Mutating a minibinder against a Nocardia phospholipase

The target is a phospholipase from Nocardia, possibly just one domain of it: MAARSSASPVRRYGMLAGASTVLFSVAVAFAPSSAAAATTPVISENATARVGILESTGAQPDPGAIPEDFVTEAGYRPVVEAGMLVNPGGDCSSPVPLPREFDIACKAHDLGYDMLRYADSHGQPLGPWARQTVDAALEQRMHTSCLTRTDALDRAQCQVMAGVAATFVDLNSIRQDYGVPVHETMLDSDEISPVLRYTGFGLLAAVFAATATFFARKARARRVCAHGSGSRHITAMRAHSRPVRAGVAL

The starting minibinder is: DFFDDDDDDDDFEDELIDFAVEQVVFLVDFSAKHFGHHHDYSRFRPPFLYLFFVSFFFDPETMKRILDKLEERADDNPDLRHFMRFLQ

Modelled complex:
């Protein structure tokens, strides 16, 4: 019977070590860098799209700054929800359920990405600064939205999910060189570096070894404690066992 | 005069909690040292990710104990205190 699946120390430790190594490797390999060294573009950026990026990431958005041909091309009109300019049909694309508090921030992020595509469709794509701005606004807004939770544990869990979501968004943007967003994810691309895979394996092995050493030291300490308190001979309950008052049968 | 294996299980769980706490502290210190040029929440992505995966393996009461121990450690560690402000 697998009665200890949730409490089994070996299974929990193995999964913990594995997850820690993968996440640590990804975080280290894809940690945010300084803004990419920008070179002067061959063509100028779309000035209207620059404004749209600032409106989709700003604190006091003006829907009137969005051009009418954007509305025609995108098939929707941006609206203001909770102080953010958003794609009202947007959502959080995530392989795991995300806190509902993130919904409006995701809609604003979708609008920002649509502005990047709009600029590209007009032959005037925005540089990496624009996608970095859109992604940073999402991260900030997700973390801020968690402050509406009153229970400290629920709030901490929300903050953890915000960090996870922001990490996956940034990893995908790094993979796409902070360029025009495509609907391809990191997991379904041949662009995942072999170096990243080998780094992850190496760090997994290192964390596993450290975890195994930690628990081996604990197991050794337990054997020392048991040896010091009793005979090492497993001569169980024979001879000199103290009589119980009632002469308990064994 | 009861030798209780339940006491051993409690001690082992406490060691597991302490291990998780030490990993978070390590990740916070690492992040502060190597990602200090980043601003806001992005600097602390590694400890956020670690806590996410730990939450699959610990129940909410155990997670609360981990957070409580992190707050105690934050008194003497400014970078951890900074992270705890973002977490809470």
């Amino acid at each position: 019977m697998a009665a200890r699946s949730s409490a089994s120390p070996v299974r929990r430790y193995g999964m913990l070590a594995g997850a820690s190594t993968v996440l640590f490797s990804v975080a280290v390999a894809f940690a945010p860098s300084s803004a990419a060294a920008a070179t002067t573009p061959v063509i100028s950026e779309n000035a209207t799209a620059r404004v749209g990026i600032l409106e989709s990431t700003g604190a006091q958005p003006d829907p009137g700054a969005i051009p009418e041909d954007f509305v025609t091309e995108a098939g929707y009109r941006p609206v203001v929800e909770a102080g953010m300019l958003v794609n009202p049909g947007g959502d959080c694309s995530s392989p795991v359920p995300l806190p509902r508090e993130f919904d409006i921030a995701c809609k604003a992020h979708d609008l920002g990405y649509d502005m990047l595509r709009y600029a590209d469709s007009h032959g005037q794509p925005l540089g990496p600064w624009a996608r970095q701005t859109v992604d940073a606004a999402l991260e900030q807004r997700m973390h801020t939205s968690c402050l509406t939770r009153t229970d400290a544990l629920d709030r901490a869990q929300c903050q953890v999910m915000a960090g996870v979501a922001a990490t996956f968004v940034d990893l995908n943007s790094i993979r796409q060189d902070y360029g025009v967003p495509v609907h391809e994810t990191m997991l379904d691309s041949d662009e995942i570096s072999p170096v990243l895979r080998y780094t992850g394996f190496g760090l997994l092995a290192a964390v596993f070894a450290a975890t195994a050493t930690f628990f081996a030291r604990k197991a050794r300490a337990r054997r020392v404690c048991a040896h010091g308190s009793g005979s090492r001979h497993i001569t169980a309950m024979r001879a000199h066992s103290r009589p119980v008052r009632a002469g308990v049968a064994l | 005069d009861f030798f209780d294996d339940d006491d051993d299980d409690d001690d082992f769980e406490d060691e597991l909690i302490d291990f998780a706490v030490e990993q978070v502290v390590f990740l916070v210190d690492f992040s502060a040292k190597h990602f200090g040029h980043h601003h806001d929440y992005s600097r602390f992505r590694p400890p956020f990710l670690y806590l996410f995966f730990v939450s699959f393996f610990f129940d909410p009461e155990t997670m609360k104990r981990i957070l409580d121990k992190l707050e105690e450690r934050a008194d003497d560690n400014p970078d951890l205190r900074h992270f705890m402000r973002f977490l809470q």

All structures and binding outcomes here are computer predictions, and none has been measured.

Problem: Estimate whether L27E, F35M and L67Y together improve, impair or maintain the binding of the starting design, our first template.

Solution: They likely impair it greatly. In the template, binder Leu27 makes no steady contact, Phe35 grazes target Ala27, and Leu67 grazes target Leu153 and Ala156. The candidate cannot be placed on the target reliably, so no single mutation can be blamed.

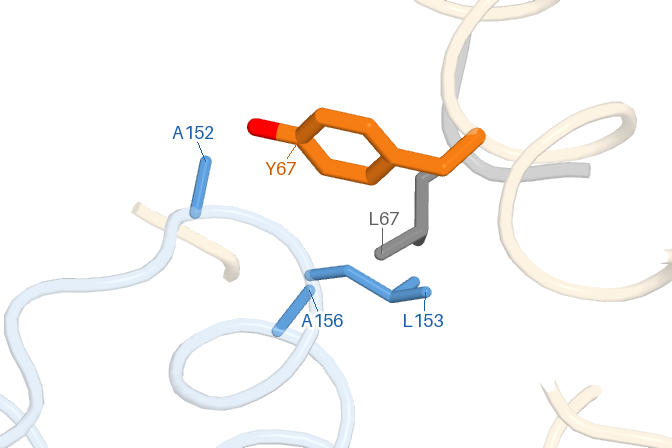
L67Y near target Ala152, Leu153 and Ala156, with the old side chain gray, the new one orange and target residues blue. Dashes in these pictures mark polar contacts in a single prediction; the discussion ignores those that don't recur across predictions.

Problem: Do L49A, F57P and L87F together make the modelled association less stable?

Solution: Yes, it is predicted to be far less stable. In the template, binder Leu49 rests on target Val164, Leu87 rests on target Ala156, and Phe57 brushes target Arg12 and Met15. Proline could disrupt the binder's second helix, but with no dependable model of the new complex, the cause stays open.

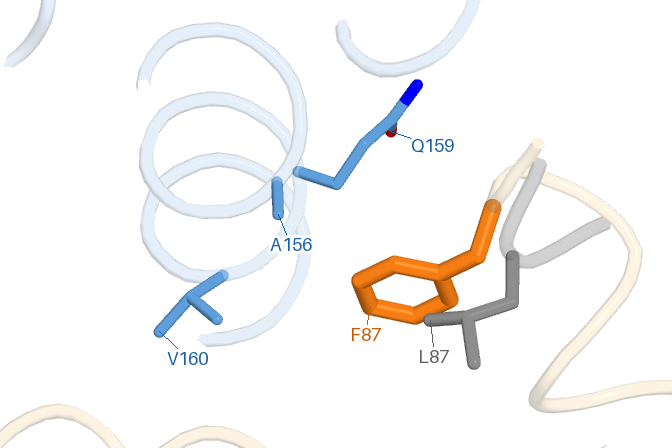
L87F near target Ala156, Gln159 and Val160.

Problem: Would the F48Y candidate be preferred over the template for engaging the target?

Solution: No, neither is predicted to bind better. Either ring at binder position 48 lies against target His143, Gln159, Val160 and Gly163, so the site seems to accept a hydroxyl without rewarding it. The binder shifts and its Glu15 gains a salt bridge to target Lys218, but the template stays.

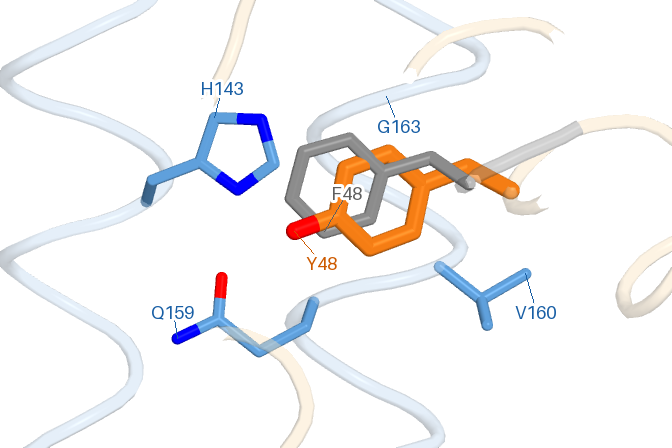
F48Y with target His143, Gln159, Val160 and Gly163.

Problem: Is Y41F tolerated without loss of predicted affinity?

Solution: No, predicted affinity falls. Like the tyrosine, binder Phe41 packs against target Glu139, Gln140 and His143, but the binder moves and its Phe12 leaves target Phe215. The hydroxyl may suit these polar neighbours, although no hydrogen bond to them is seen.

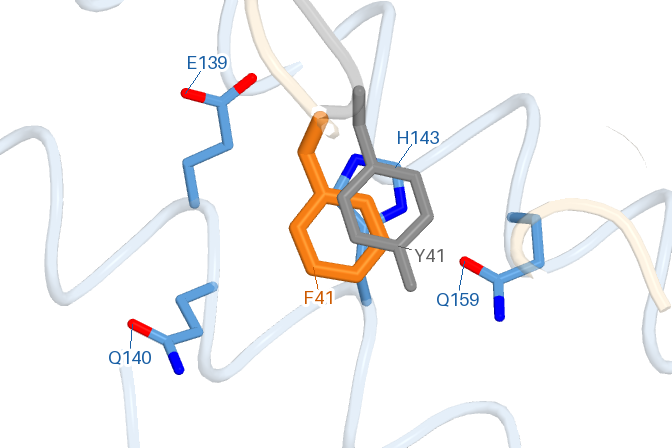
Y41F with target Glu139, Gln140, His143 and Gln159.

Problem: Estimate whether P60D improves, impairs or maintains binding.

Solution: It likely improves binding. Binder Pro60, in the third helix, only skims target Leu153. Asp60 settles against that leucine and hydrogen-bonds to target Gln157, which proline's side chain cannot do. The binder also shifts, bringing its Phe19 onto target Met15. These added contacts plausibly explain the gain, and this candidate becomes the template.

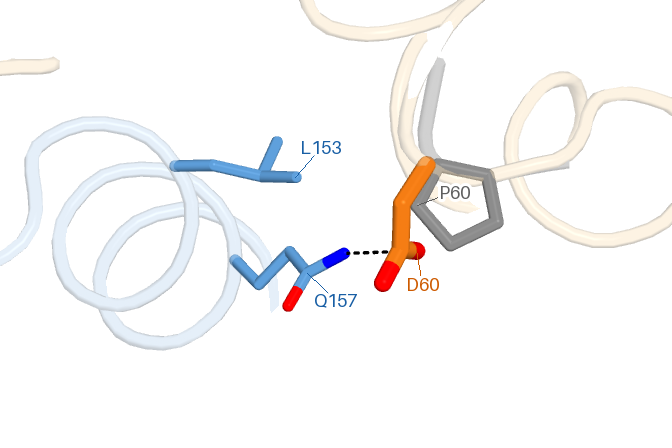
P60D with target Leu153 and Gln157, the old binder overlaid on the new pose.

Problem: Does R45Y make the modelled association less stable?

Solution: Yes, it is predicted to be much less stable. Binder Arg45 forms salt bridges with target Glu139 and Asp170 and lies against target Thr167. Uncharged tyrosine keeps only the threonine contact, suggesting that this acidic spot needs a positive partner. As the binder moves, its Phe52 and Phe57 also lose target Val160 and Val207, respectively.

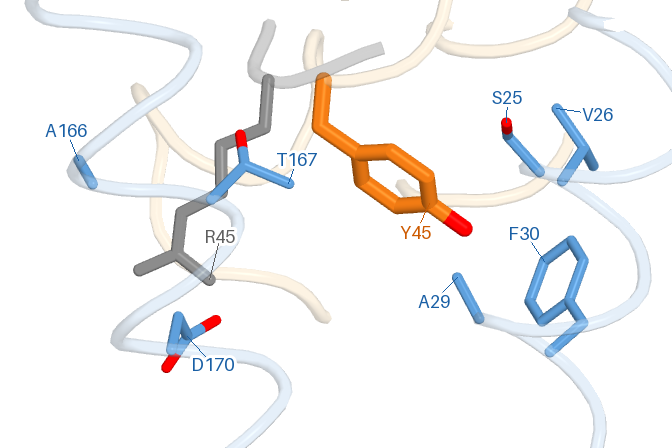
R45Y with nearby target residues including Phe30, Thr167 and Asp170.

Problem: Would the D6N candidate be preferred over the template?

Solution: No, predicted binding is about equal. Binder position 6 lies in a loop and makes no steady target contact, whether charged or neutral. The pose changes, parting binder Phe19 from target Met15 and binder Phe57 from target Val207, which suggests those contacts are dispensable. The template stays.

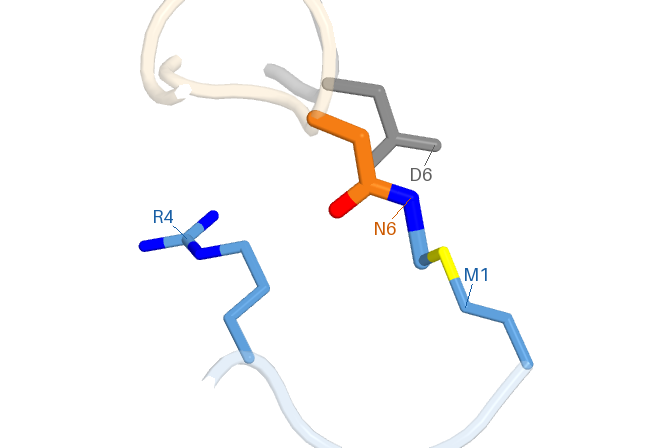
D6N near target Met1 and Arg4, the old binder overlaid on the new pose.

Problem: Is R45A tolerated without loss of predicted affinity?

Solution: No, predicted affinity drops sharply. Binder Ala45 still touches target Thr167, but the salt bridges are gone, as is the bond from binder Asp60 to target Gln157. In the shifted pose, binder His39 and Ser42 hydrogen-bond to target Glu139 and Asp170, respectively, without making up the loss. Since both a large and a small neutral residue fare badly, arginine's charge and reach probably matter.

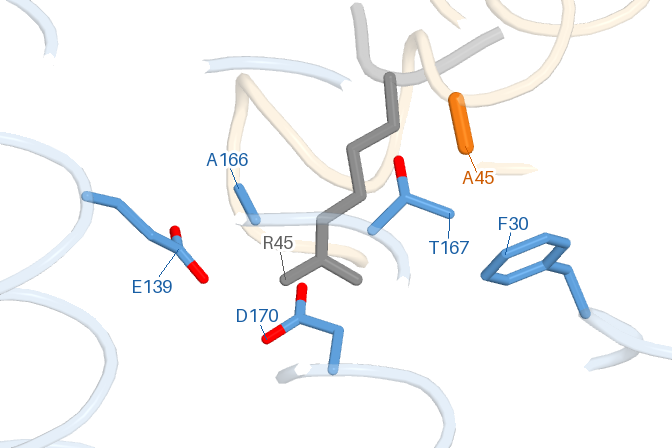
R45A with target Phe30, Glu139, Ala166, Thr167 and Asp170.

Problem: Estimate whether D9W, Q23L and L51M together improve, impair or maintain binding.

Solution: They likely impair it severely. Binder position 9 still has no steady contact, position 23 trades light contact with target Leu16, Ala19 and Leu23 for a brush with target Ser20, and Met51 rests on target Val160 as leucine does. The binder's first helix gains packing on target Phe24 and Val28, while binder Asp60 loses its hydrogen bond. These changes do not single out a cause.

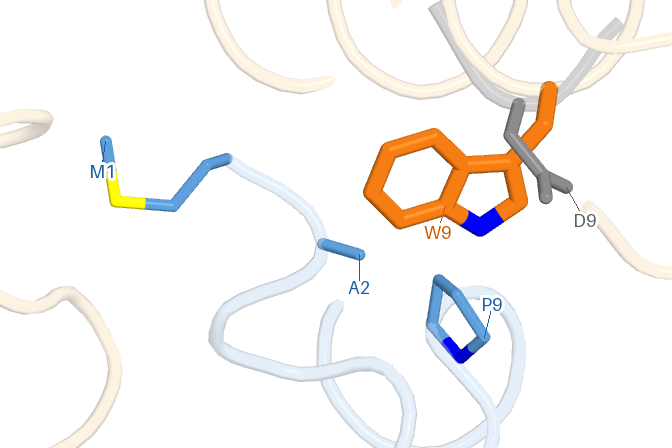
D9W near target Met1, Ala2 and Pro9, the old binder overlaid on the new pose.

Problem: Do L49G, F53V and K64R together make the modelled association less stable?

Solution: No, it is predicted to become more stable. Binder Leu49 packs on target Phe30, Val164 and Thr167, whereas Gly49 merely skims target Val26 and Phe30. Shrinking binder Phe53 to valine gives up target Leu203. Binder Lys64 only grazes target Leu153, but Arg64 packs against it and forms a salt bridge with target Asp151.

Binder Arg45 and Pro46 also come to rest on target Phe30. The smaller side chains may let the second helix reseat, and the new charge pair may help, but the credit cannot be divided. This candidate becomes the template.

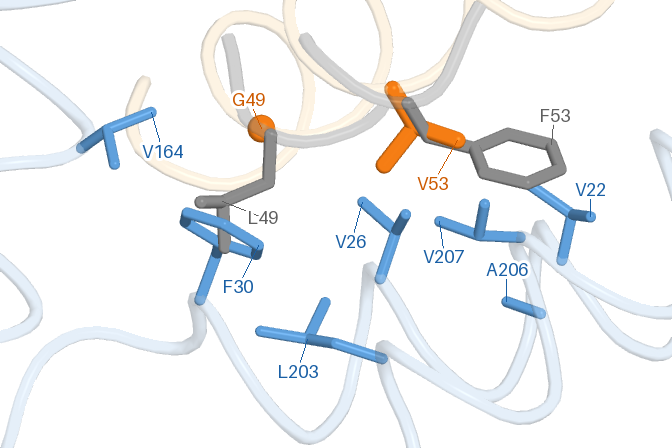
L49G and F53V with nearby target residues including Val26, Phe30, Val164 and Leu203.

Problem: Would the F35Y candidate be preferred over the template?

Solution: No, neither has a predicted advantage. Despite a shift in pose, either ring in this binder loop packs against target Ala31 and Pro32, whose nonpolar side chains offer a hydroxyl little. The template is kept.

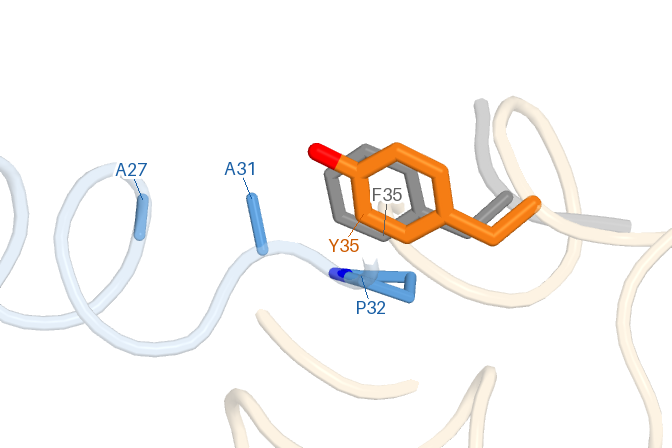
F35Y with target Ala27, Ala31 and Pro32.

Problem: Are D11E, F35Y and H38L together tolerated without loss of predicted affinity?

Solution: No, the predicted loss is large. Binder position 11 remains without steady contact, Tyr35 keeps target Pro32 but loses Ala31, and Leu38 touches target Pro32 as histidine does. The binder's first helix slips off target Ala19 and Leu23, while its second gains contacts nearby. F35Y alone is neutral, so suspicion falls on D11E, H38L or the combination.

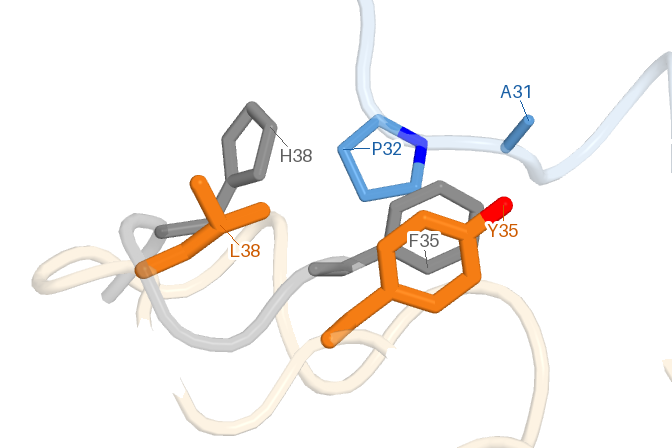
F35Y and H38L with target Ala31 and Pro32, the old binder overlaid on the new pose.

Problem: Estimate whether Q23E improves, impairs or maintains binding.

Solution: It likely maintains binding. Glutamine and glutamate are similar in shape, and either one at binder position 23 leans on target Leu23. As the pose adjusts, binder His38 gains target Ser34 and binder Phe19 loses target Ala19. The template is unchanged.

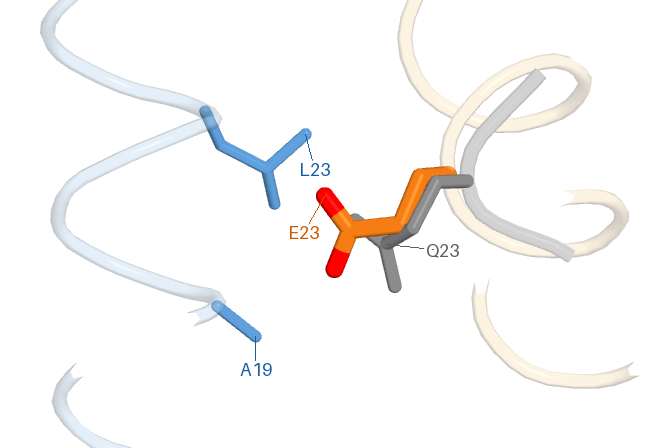
Q23E with target Ala19 and Leu23.

Problem: Does Q88L make the modelled association less stable?

Solution: No, predicted stability is about the same. The binder's terminal residue hydrogen-bonds to target Arg155 through the backbone, so the bond survives the side-chain swap. Leucine adds packing on target Ala152, apparently too little to matter, and is not carried forward.

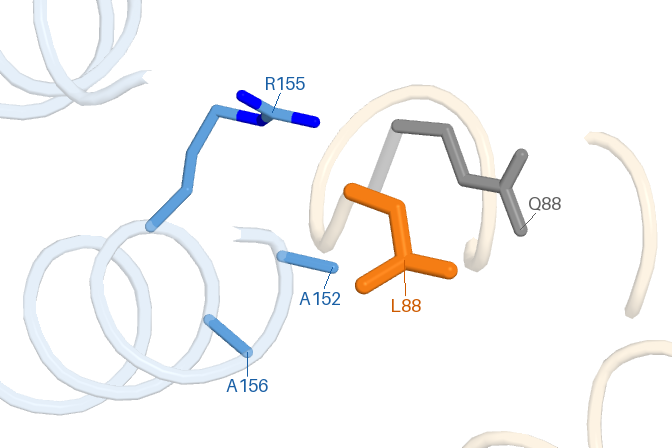
Q88L with target Ala152, Arg155 and Ala156.

Problem: Would the D6P candidate be preferred over the template?

Solution: No, they are predicted to bind about equally. Neither aspartate nor proline at binder position 6 holds a target contact, and the pose is unchanged. As with asparagine, this loop position seems indifferent, and the template stays.

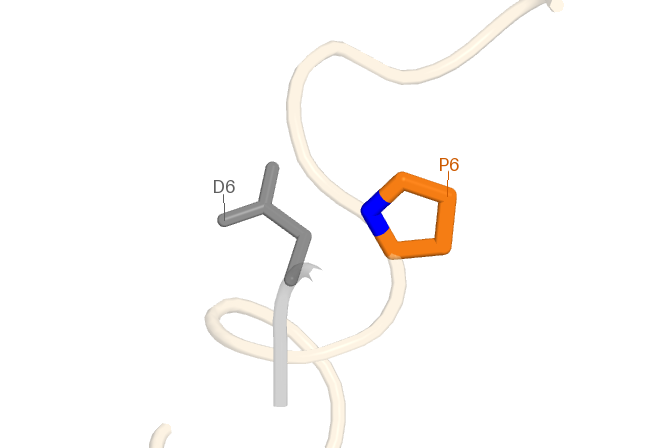
D6P, the old binder overlaid on the new pose, with no target residue close enough to draw.

Problem: Are Q23E, F35Y and Q88L together tolerated without loss of predicted affinity?

Solution: Yes, predicted affinity is about unchanged. Binder Glu23 touches target Ala19 as well as Leu23, Tyr35 keeps target Ala31 and Pro32, and Leu88 adds target Ala152 while retaining its backbone bond. Binder Pro46 also reaches target Pro32. Mutations that are neutral separately remain neutral together here, and the template stands.

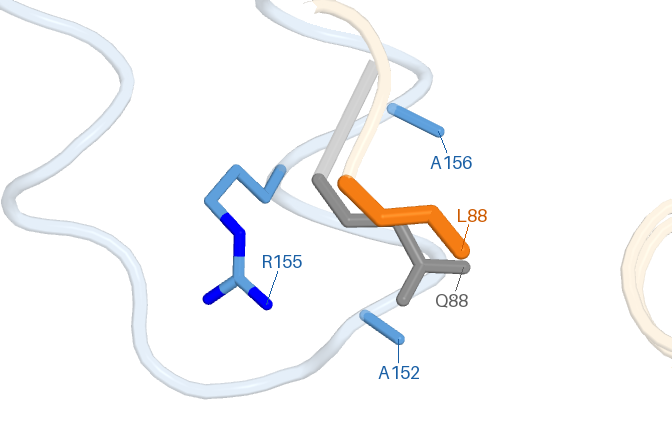
Q88L in the combined candidate, with target Ala152, Arg155 and Ala156.

The best design carries L49G, F53V, P60D and K64R. It has a confidently modelled interface and is predicted to bind far better than the start: DFFDDDDDDDDFEDELIDFAVEQVVFLVDFSAKHFGHHHDYSRFRPPFGYLFVVSFFFDDETMRRILDKLEERADDNPDLRHFMRFLQ

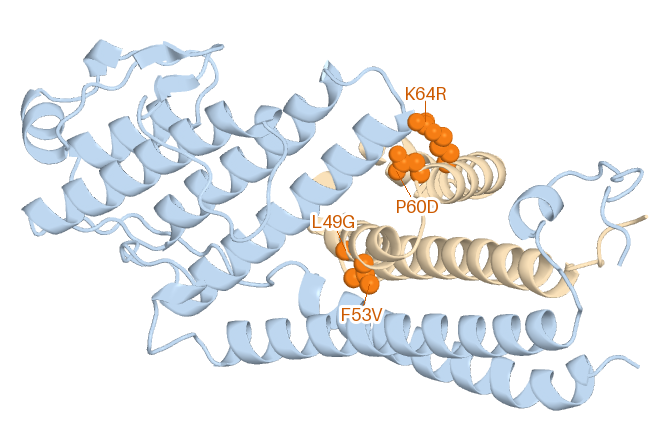
The whole final complex, with the target pale blue, the binder pale orange and side chains that differ from the start as orange spheres.

For this target, the predictions favor arginine at binder position 45, paired with target Glu139 and Asp170, and tyrosine over phenylalanine at 41, beside target Glu139, Gln140 and His143. Binder position 48 takes either ring. Hydrophobic binder Leu51 and Phe52 cover the patch around target Val160, while the binder's first helix rests on target Ala19 and Leu23, though these contacts are less directly tested.

The predictions also favor aspartate over proline at binder position 60, beside target Leu153, although its hydrogen bond to target Gln157 is absent from the final model. Small residues at binder positions 49 and 53 and an arginine at 64, facing target Asp151, are favored as a set. Binder positions 6, 23, 35 and 88 accept the single mutations tried, with no predicted gain. Avoid removing the charge at 45 or the hydroxyl at 41, and do not assume that extra hydrophobic contact means stronger predicted binding.